Designing an antibody Fv against a Paenibacillus helix-turn-helix protein

The target is a helix-turn-helix domain-containing protein from Paenibacillus: MPKRQKILLVEDLPDVCSPQICADFLGVSRNRIYELCQLSPEVNGIPSYTIGGSRKIDKSDLLLWKEAQRRFALQKFELAR

The starting Fv, with heavy (H:) and light (L:) chains each numbered sequentially: VH: EVQLVQSGAEVKKPGESLKISCKGSGYKFARLIIGWVRQMPGKGLEWMGFILVINSNTNYAPSFQGQVTISADKSISTAYLQWSSLKASDTAMYYCAREDLEEHNVGVDSWGQGTLVTVSS VL: DIQMTQSPSSLSASVGDRVTITCRASQSVSNYLAWYQQKPGKAPKLLIYAASKLQSGVPSRFSGSGSGTDFTLTISSLQPEDFATYYCQQSYDDPLTFGQGTKVEIK

In silico complex, binder last:
């Protein structure tokens, strides 16, 4: 059996993601995703919830969070200094 | 499903202050990026800046930095654009705009109906 | 700031014509490129996002292509409701910037 395939494309993301799917997509550790989920959205956390003890992240919240990092982090590091 | 409804047209004199509003319908307003776009009469579209509603962080286009204030009140699902002292050159149509991020490289996917601001003596 | 230059600034066309509008960015914007339609007195409407993806509810006669710096909006068979002004917009880097617009008029 092949190794578990990582989801790297937006179009392949499920509407409800696991922390591992988010970690693969963002290129960070799963523990980092859990840390971000513990933070409130007001301080750069990713909105999440639990169903039956399993943490879930909606695709729209993952993508909003990623876009916010791009829009504000890129502003801090302007091209060609 | 999120619709943006803007406040009505304004007729003002130079030097007056103004705050126009953009009210979102729908429960996800706090999870939106709300931008503002100016269109001067007969001219094209100009990006003024945006607010990330969840944390109130703003980003202004350079020509608008210090000229306007973008803010939001997520408790009433409303974003604002305001001037402390209007100029005749502020006469334009102003659109609020939502960036919906099902995909991270989407531009504005929803627009308010526009607020016409006329500044004349 | 990334400058977006549209060509042509206006054109006249007949119903049924194939219409092509180009947009050039002053530096690469990858596929962070959208196309909007605006009719007089109305807010703009999103047609194409991610350079080539058709927004829901937009007729399939509209298509987008390109990446990097050169982009094209094509209307395969112009309809009466397509007479409007069209804008490209990059969302790669802030401030977001629009092309100057292309007015499509009845011949």

Every structure and every change in binding described here comes from computation, and none is measured.

Is the H:p.Asn57Arg variant a poorer binder of the target than the starting design?

Prediction: No, it is a better binder, and it becomes the best design so far. In CDR-H2, both H:Asn57 and H:Arg57 rest against target Phe72. Arginine's long chain and flat, charged tip may suit that aromatic ring better, though the contact partner does not change.

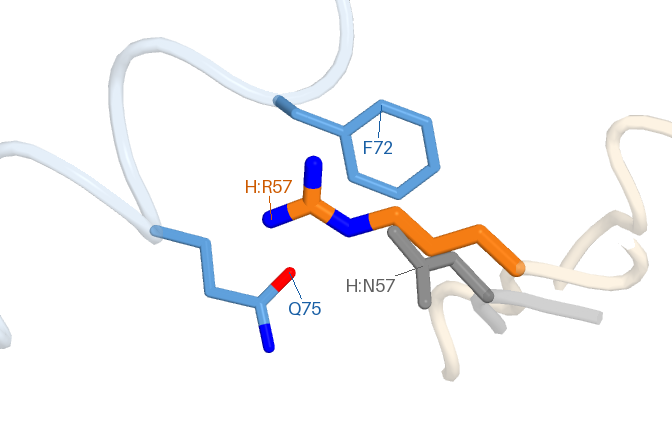
H:p.Asn57Arg near target Phe72 and Gln75, with the old side chain gray, the new one orange and target residues blue. Throughout, dashed lines are the polar contacts of just the one model drawn; some don't hold up in repeat predictions, and the text doesn't count them.

If H:p.Ile33Tyr + H:p.Arg57Asn + H:p.His104Asn were made, would binding suffer?

Prediction: Yes, severely, and the swaps are dropped. Beforehand, H:Ile33 in CDR-H1 touches target Leu64, H:Arg57 touches target Phe72, and H:His104 in CDR-H3 touches target Val10. The variant cannot be placed reliably on the target. Disturbing these hydrophobic contacts together may be too much, but no single swap can be blamed.

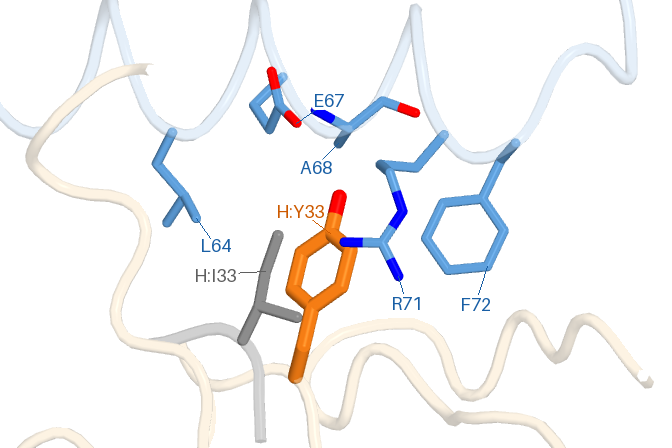
H:p.Ile33Tyr with target Leu64, Glu67, Ala68, Arg71 and Phe72.

Does H:p.Arg57Tyr raise, lower or preserve binding?

Prediction: It lowers it sharply, so arginine stays. Tyrosine might seem a natural partner for target Phe72, yet this swap alone leaves no trustworthy model of the complex. The position may need arginine's charge or flexible reach.

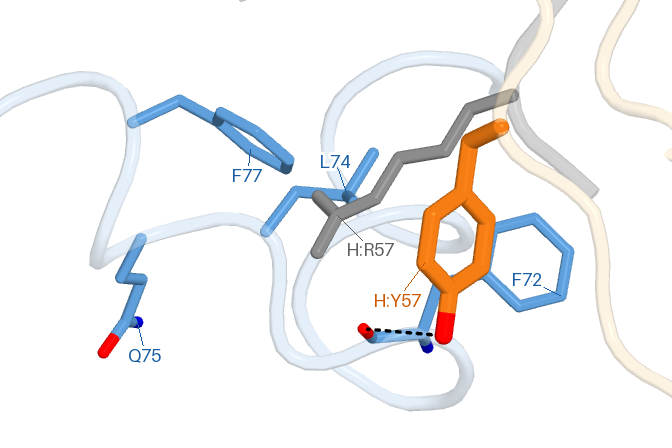
H:p.Arg57Tyr with target Phe72, Leu74, Gln75 and Phe77.

Is the H:p.Arg57Gln variant a poorer binder than the best design so far?

Prediction: Yes, far poorer, and it is set aside. Glutamine still meets target Phe72, so touching the ring is evidently not enough. Among changes elsewhere, H:Arg31 stops packing against target Asp61 and H:Leu52 leaves target Leu64. Asparagine, tyrosine and glutamine all lack a positive charge, which may be why arginine outdoes them.

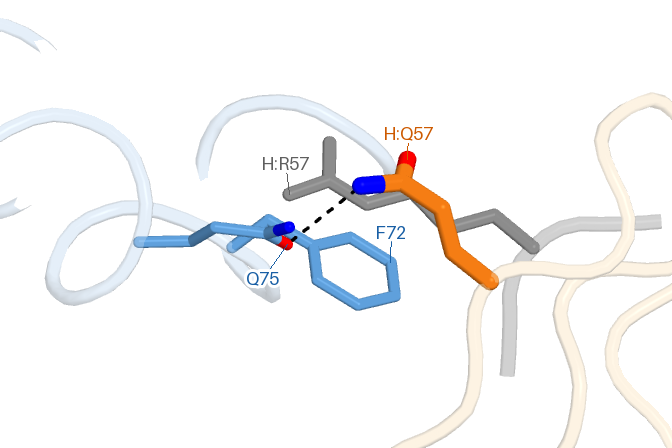
H:p.Arg57Gln with target Phe72 and Gln75.

If H:p.Arg57Val + L:p.Ser91Tyr + L:p.Leu96Tyr were made, would binding suffer?

Prediction: Yes, greatly, and none is kept. In CDR-L3, L:Ser91 has a backbone hydrogen bond with target Arg70, and L:Leu96 lies against target Arg71. The variant has no dependable bound arrangement. Losing H:Arg57 could account for that, so this step says little about either tyrosine.

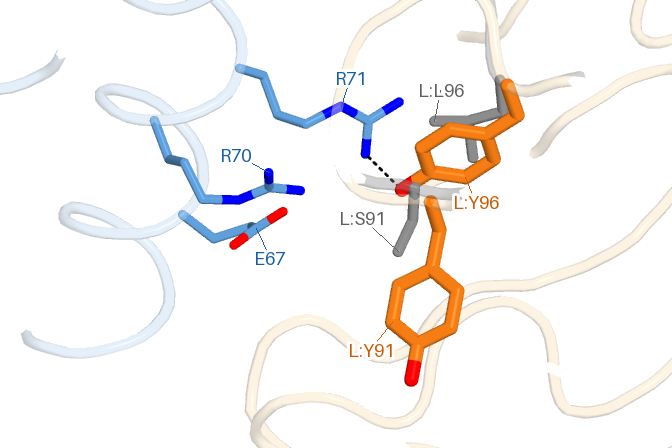
L:p.Ser91Tyr + L:p.Leu96Tyr with target Glu67, Arg70 and Arg71.

Does H:p.Arg31Leu + H:p.Ile33Leu + H:p.Arg57Tyr raise, lower or preserve binding?

Prediction: It lowers it greatly, and the set is discarded. Leucine cannot keep the salt bridge from H:Arg31 in CDR-H1 to target Asp61, and H:Leu33 reshapes a side chain that meets target Leu64. The new contacts are too uncertain to read, but H:Tyr57 is already very damaging alone.

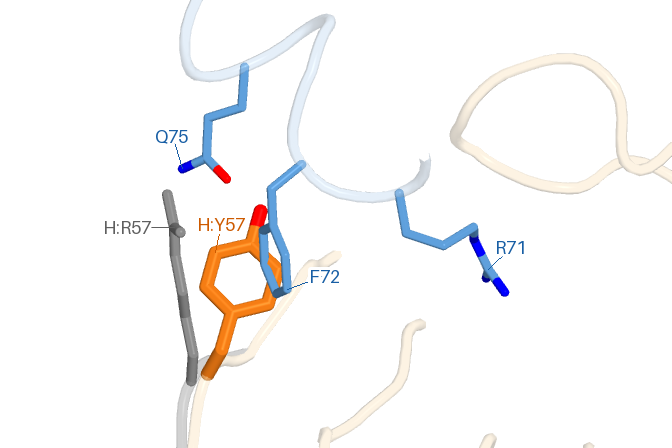
H:p.Arg57Tyr with target Arg71, Phe72 and Gln75, the variant overlaid on the earlier design's pose.

Is the H:p.His104Leu variant a poorer binder than the best design so far?

Prediction: No, it is about equivalent, and the swap is not adopted. Leucine takes over histidine's contact with target Val10, and H:Asn59 gains a hydrogen bond to the backbone of target Arg71. Histidine's polar ring seems dispensable here.

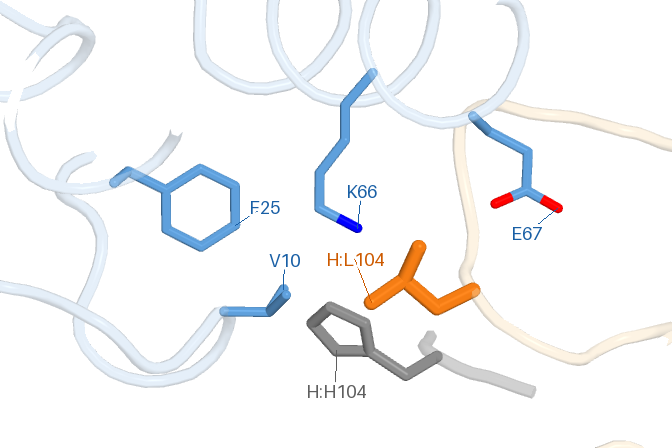
H:p.His104Leu with target Val10, Phe25, Lys66 and Glu67.

If L:p.Asp94Thr were made, would binding suffer?

Prediction: Yes, it would, so aspartate stays. L:Asp94 in CDR-L3 packs against target Arg71 and forms a salt bridge with it, whereas neutral threonine only grazes it. Since the swap comes alone, the lost charge pairing and packing are the likely cause.

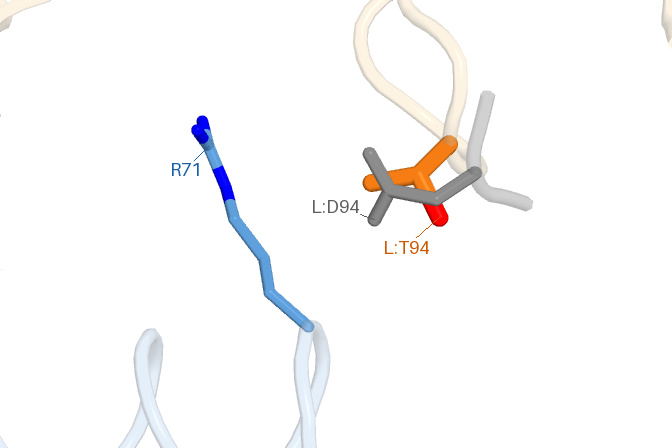
L:p.Asp94Thr with target Arg71.

Does H:p.Asn55Met + H:p.Glu103Asn + H:p.Val106Pro raise, lower or preserve binding?

Prediction: It raises it, and all three swaps are carried forward. In CDR-H2, H:Asn55 lies against target Glu42, while methionine reaches target Pro41 and Ala68, nonpolar partners that suit it. H:103 and H:106 make no lasting target contact before or after, but may influence the shape of CDR-H3. Elsewhere, H:Asn59 bonds to the backbone of target Arg71 and H:Glu102 meets target Ser60, while H:Arg31 and H:Leu52 lose some packing. The credit belongs to the set.

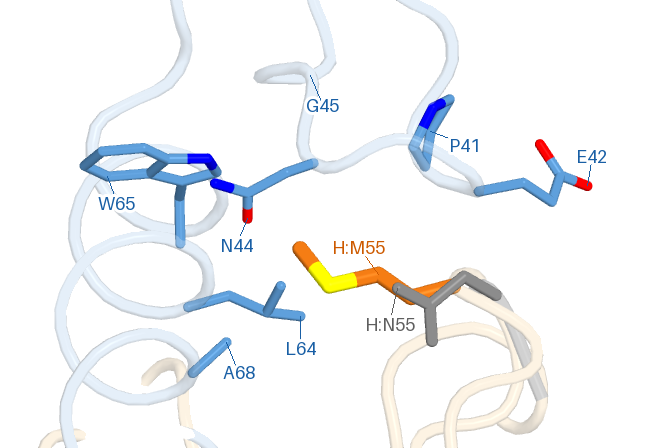
H:p.Asn55Met with target residues including Pro41, Glu42 and Ala68.

Is the H:p.Arg31Tyr + L:p.Tyr32Asp + L:p.Asp94Pro variant a poorer binder than the best design so far?

Prediction: Yes, it is poorer, and it is left behind. H:Tyr31 trades the salt bridge with target Asp61 for packing against target Pro41 and Pro47. In CDR-L1, L:Asp32 loses tyrosine's hold on target Arg70, and L:Pro94 cannot pair with target Arg71. The Fv shifts and H:Lys28 picks up target Asp61, apparently too little to repay the losses.

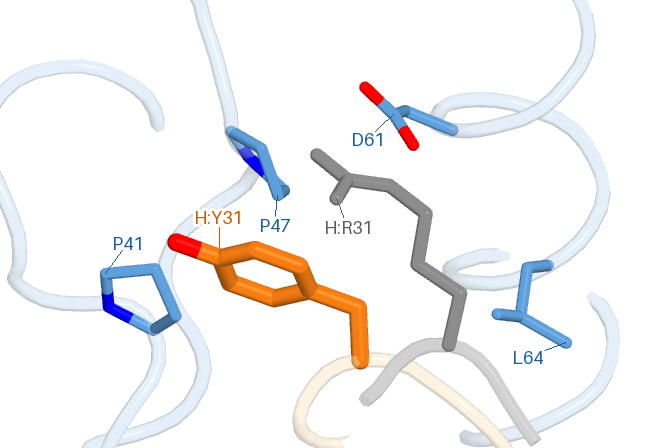
H:p.Arg31Tyr with target Pro41, Pro47, Asp61 and Leu64.

If H:p.Glu99Leu + L:p.Tyr32Trp + L:p.Asp94Trp were made, would binding suffer?

Prediction: Yes, badly, and the swaps are rejected. H:Glu99 in CDR-H3 and L:Asp94 both form salt bridges with target Arg71, and both become hydrophobic, while the ring beside target Arg70 grows. No convincing complex emerges. Leaving target Arg71 without its countercharges is a plausible reason.

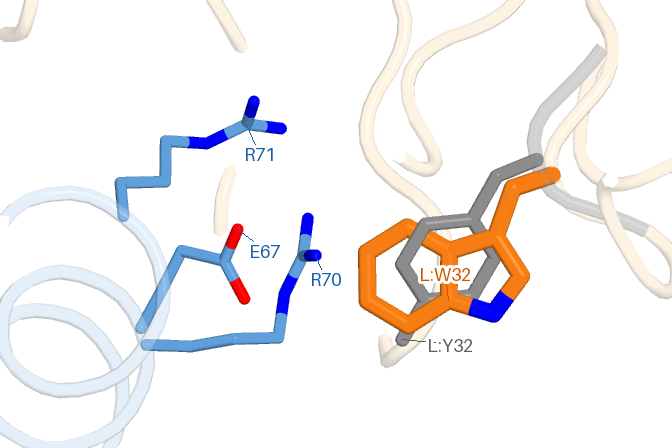
L:p.Tyr32Trp with target Glu67, Arg70 and Arg71.

Does H:p.Arg31Gln + H:p.Phe50Leu + H:p.Asn59Gly raise, lower or preserve binding?

Prediction: It lowers it steeply, and nothing is kept. H:Gln31 offers target Asp61 a hydrogen bond in place of a salt bridge. In CDR-H2, H:Leu50 retains target Phe72 but loses target Arg71, and H:Gly59 gives up both, merely brushing target Phe77. The Fv moves and finds other contacts, which seem unable to make up for the thinner cover on this helix.

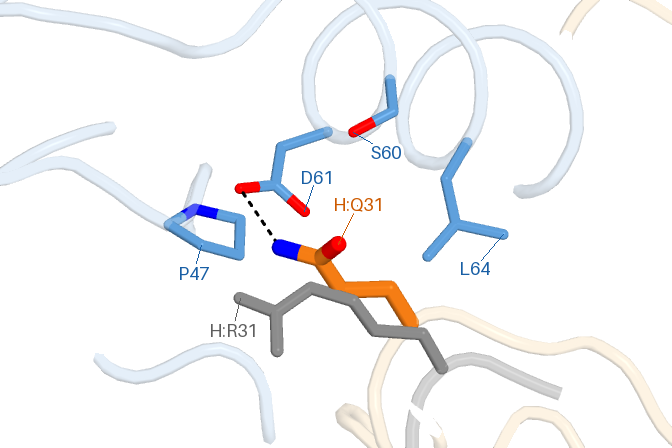
H:p.Arg31Gln with target Pro47, Ser60, Asp61 and Leu64.

Is the L:p.Ser91Thr variant a poorer binder than the best design so far?

Prediction: No, it is roughly equivalent, and the design stays as it is. The hydrogen bond with target Arg70 survives, probably because a backbone bond tolerates so small a side-chain change. L:Leu96 gains packing against target Arg71 as H:Asn59 loses its bond there.

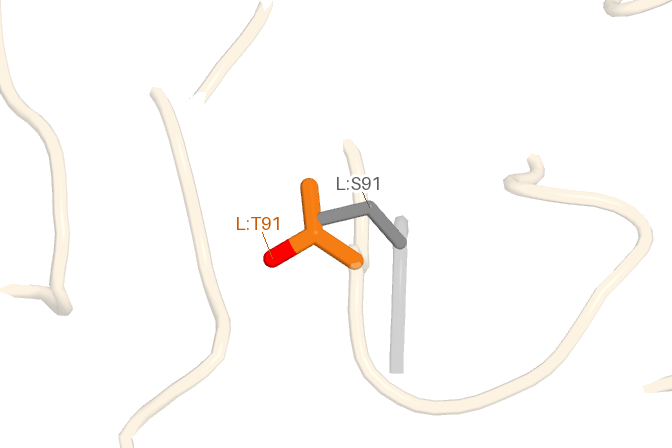
L:p.Ser91Thr, with no target residue near enough to be drawn.

If H:p.His104Leu + L:p.Ser91Thr + L:p.Leu96Trp were made, would binding suffer?

Prediction: No, it would improve, and this becomes the best design so far. Where H:His104 now only skims the surface, leucine settles against target Val10, Phe25, Leu63 and Lys66, a largely hydrophobic patch. L:Trp96 turns a glancing contact with target Arg71 into real packing, as suits a broad ring beside arginine, and L:Thr91 keeps the backbone bond. H:Ile33 and H:Leu52 also close on target Leu64, though H:Asn59 and H:Glu102 lose contacts. The first two swaps change little when tried singly, which points to tryptophan or to cooperation, but tryptophan is not tested alone.

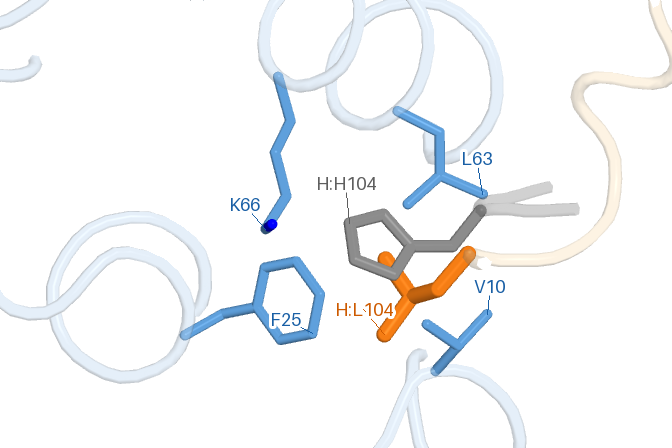
H:p.His104Leu with target Val10, Phe25, Leu63 and Lys66, the old binder overlaid on the new pose.

Does H:p.Met55Glu raise, lower or preserve binding?

Prediction: It roughly preserves it, and methionine remains. In the current model H:Met55 lies against target Asn44, while glutamate meets target Glu42, and H:Arg31 gains a contact with target Pro47. Tolerance of such different side chains suggests that this target loop does not insist on a hydrophobic partner.

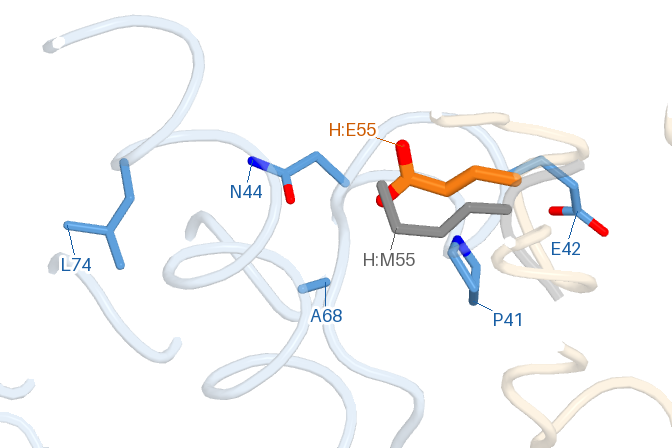
H:p.Met55Glu with target residues including Pro41, Glu42 and Asn44.

Is the H:p.Ile33His + H:p.Leu52Ile + L:p.Asp93Gly variant a poorer binder than the best design so far?

Prediction: Yes, it is poorer, and it is dropped. H:His33 meets target Glu67 instead of Leu64, and H:Ile52 keeps target Ala68 and Phe72 but also releases Leu64. H:Ile54 picks up that leucine, perhaps less effectively. In CDR-L3, L:93 hardly reaches target Arg70 either way, although glycine could loosen the loop.

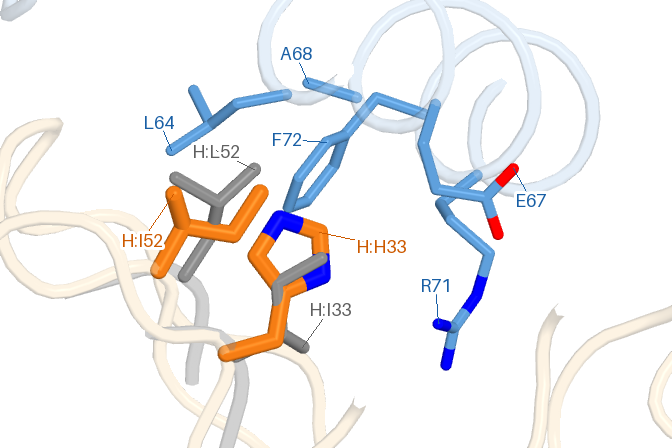
H:p.Ile33His + H:p.Leu52Ile with target Leu64, Glu67, Ala68, Arg71 and Phe72.

If H:p.Asp100Tyr were made, would binding suffer?

Prediction: No, it would improve, and the swap is kept. Neither side chain at this CDR-H3 position holds a consistent contact with the target. H:Asn59 regains its bond to the backbone of target Arg71, while H:Leu101 leaves target Leu64. These contacts do not clearly explain the gain.

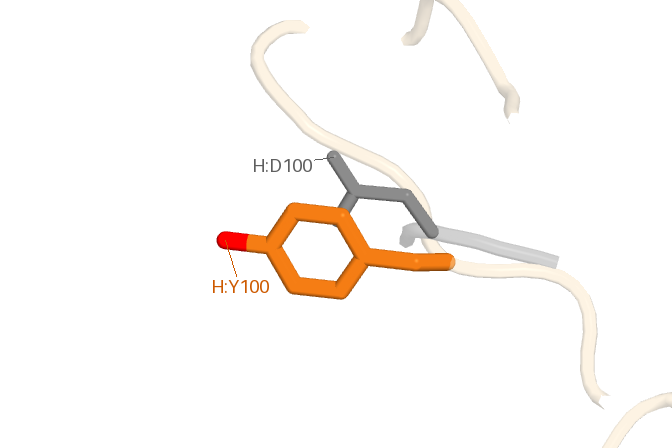
H:p.Asp100Tyr, with no target residue near enough to be drawn.

The best design overall carries H:p.Asn55Met + H:p.Asn57Arg + H:p.Asp100Tyr + H:p.Glu103Asn + H:p.His104Leu + H:p.Val106Pro + L:p.Ser91Thr + L:p.Leu96Trp. It is predicted to bind far better than the starting design, with a confidently modelled interface.

Its sequence: VH: EVQLVQSGAEVKKPGESLKISCKGSGYKFARLIIGWVRQMPGKGLEWMGFILVIMSRTNYAPSFQGQVTISADKSISTAYLQWSSLKASDTAMYYCAREYLENLNPGVDSWGQGTLVTVSS VL: DIQMTQSPSSLSASVGDRVTITCRASQSVSNYLAWYQQKPGKAPKLLIYAASKLQSGVPSRFSGSGSGTDFTLTISSLQPEDFATYYCQQTYDDPWTFGQGTKVEIK

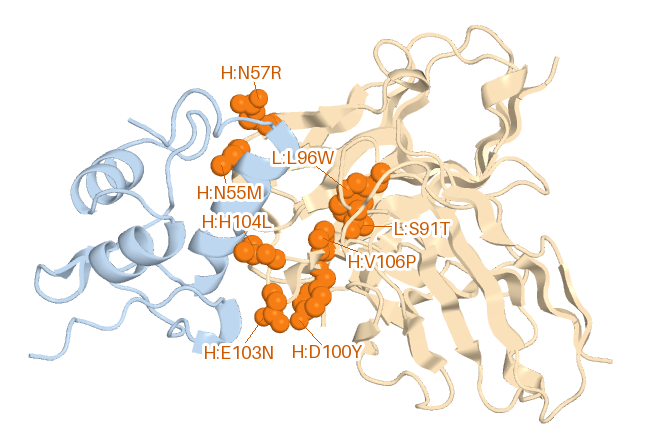
The whole final complex, with the target pale blue, the binder pale orange and side chains that differ from the start as orange spheres.

What, then, does this target want from a binder? The predictions favor surrounding its helical residues Arg70, Arg71 and Phe72. Target Arg71 takes acids at H:99 and L:94, with aromatic packing from H:Phe50 and L:Trp96. Target Arg70 takes the ring of L:Tyr32 and backbone hydrogen bonds involving L:91 and L:92. Beside target Phe72, arginine is the best residue tried at H:57. Among these contacts, H:Arg57 and L:Asp94 have support from single swaps, while the rest depend on models and combined steps.

The predictions also favor aliphatic side chains at H:33 and H:52 against target Leu64, leucine at H:104 against the target's Val10 and Phe25 patch when accompanied by L:Thr91 and L:Trp96, and H:Arg31 opposite target Asp61. Tyrosine is preferred over aspartate at H:100 without a direct contact, and H:55 accepts methionine or glutamate. They weigh against replacing H:Arg57, removing the acids around target Arg71, and combinations that thin the packing on target Leu64, Arg70 or Arg71.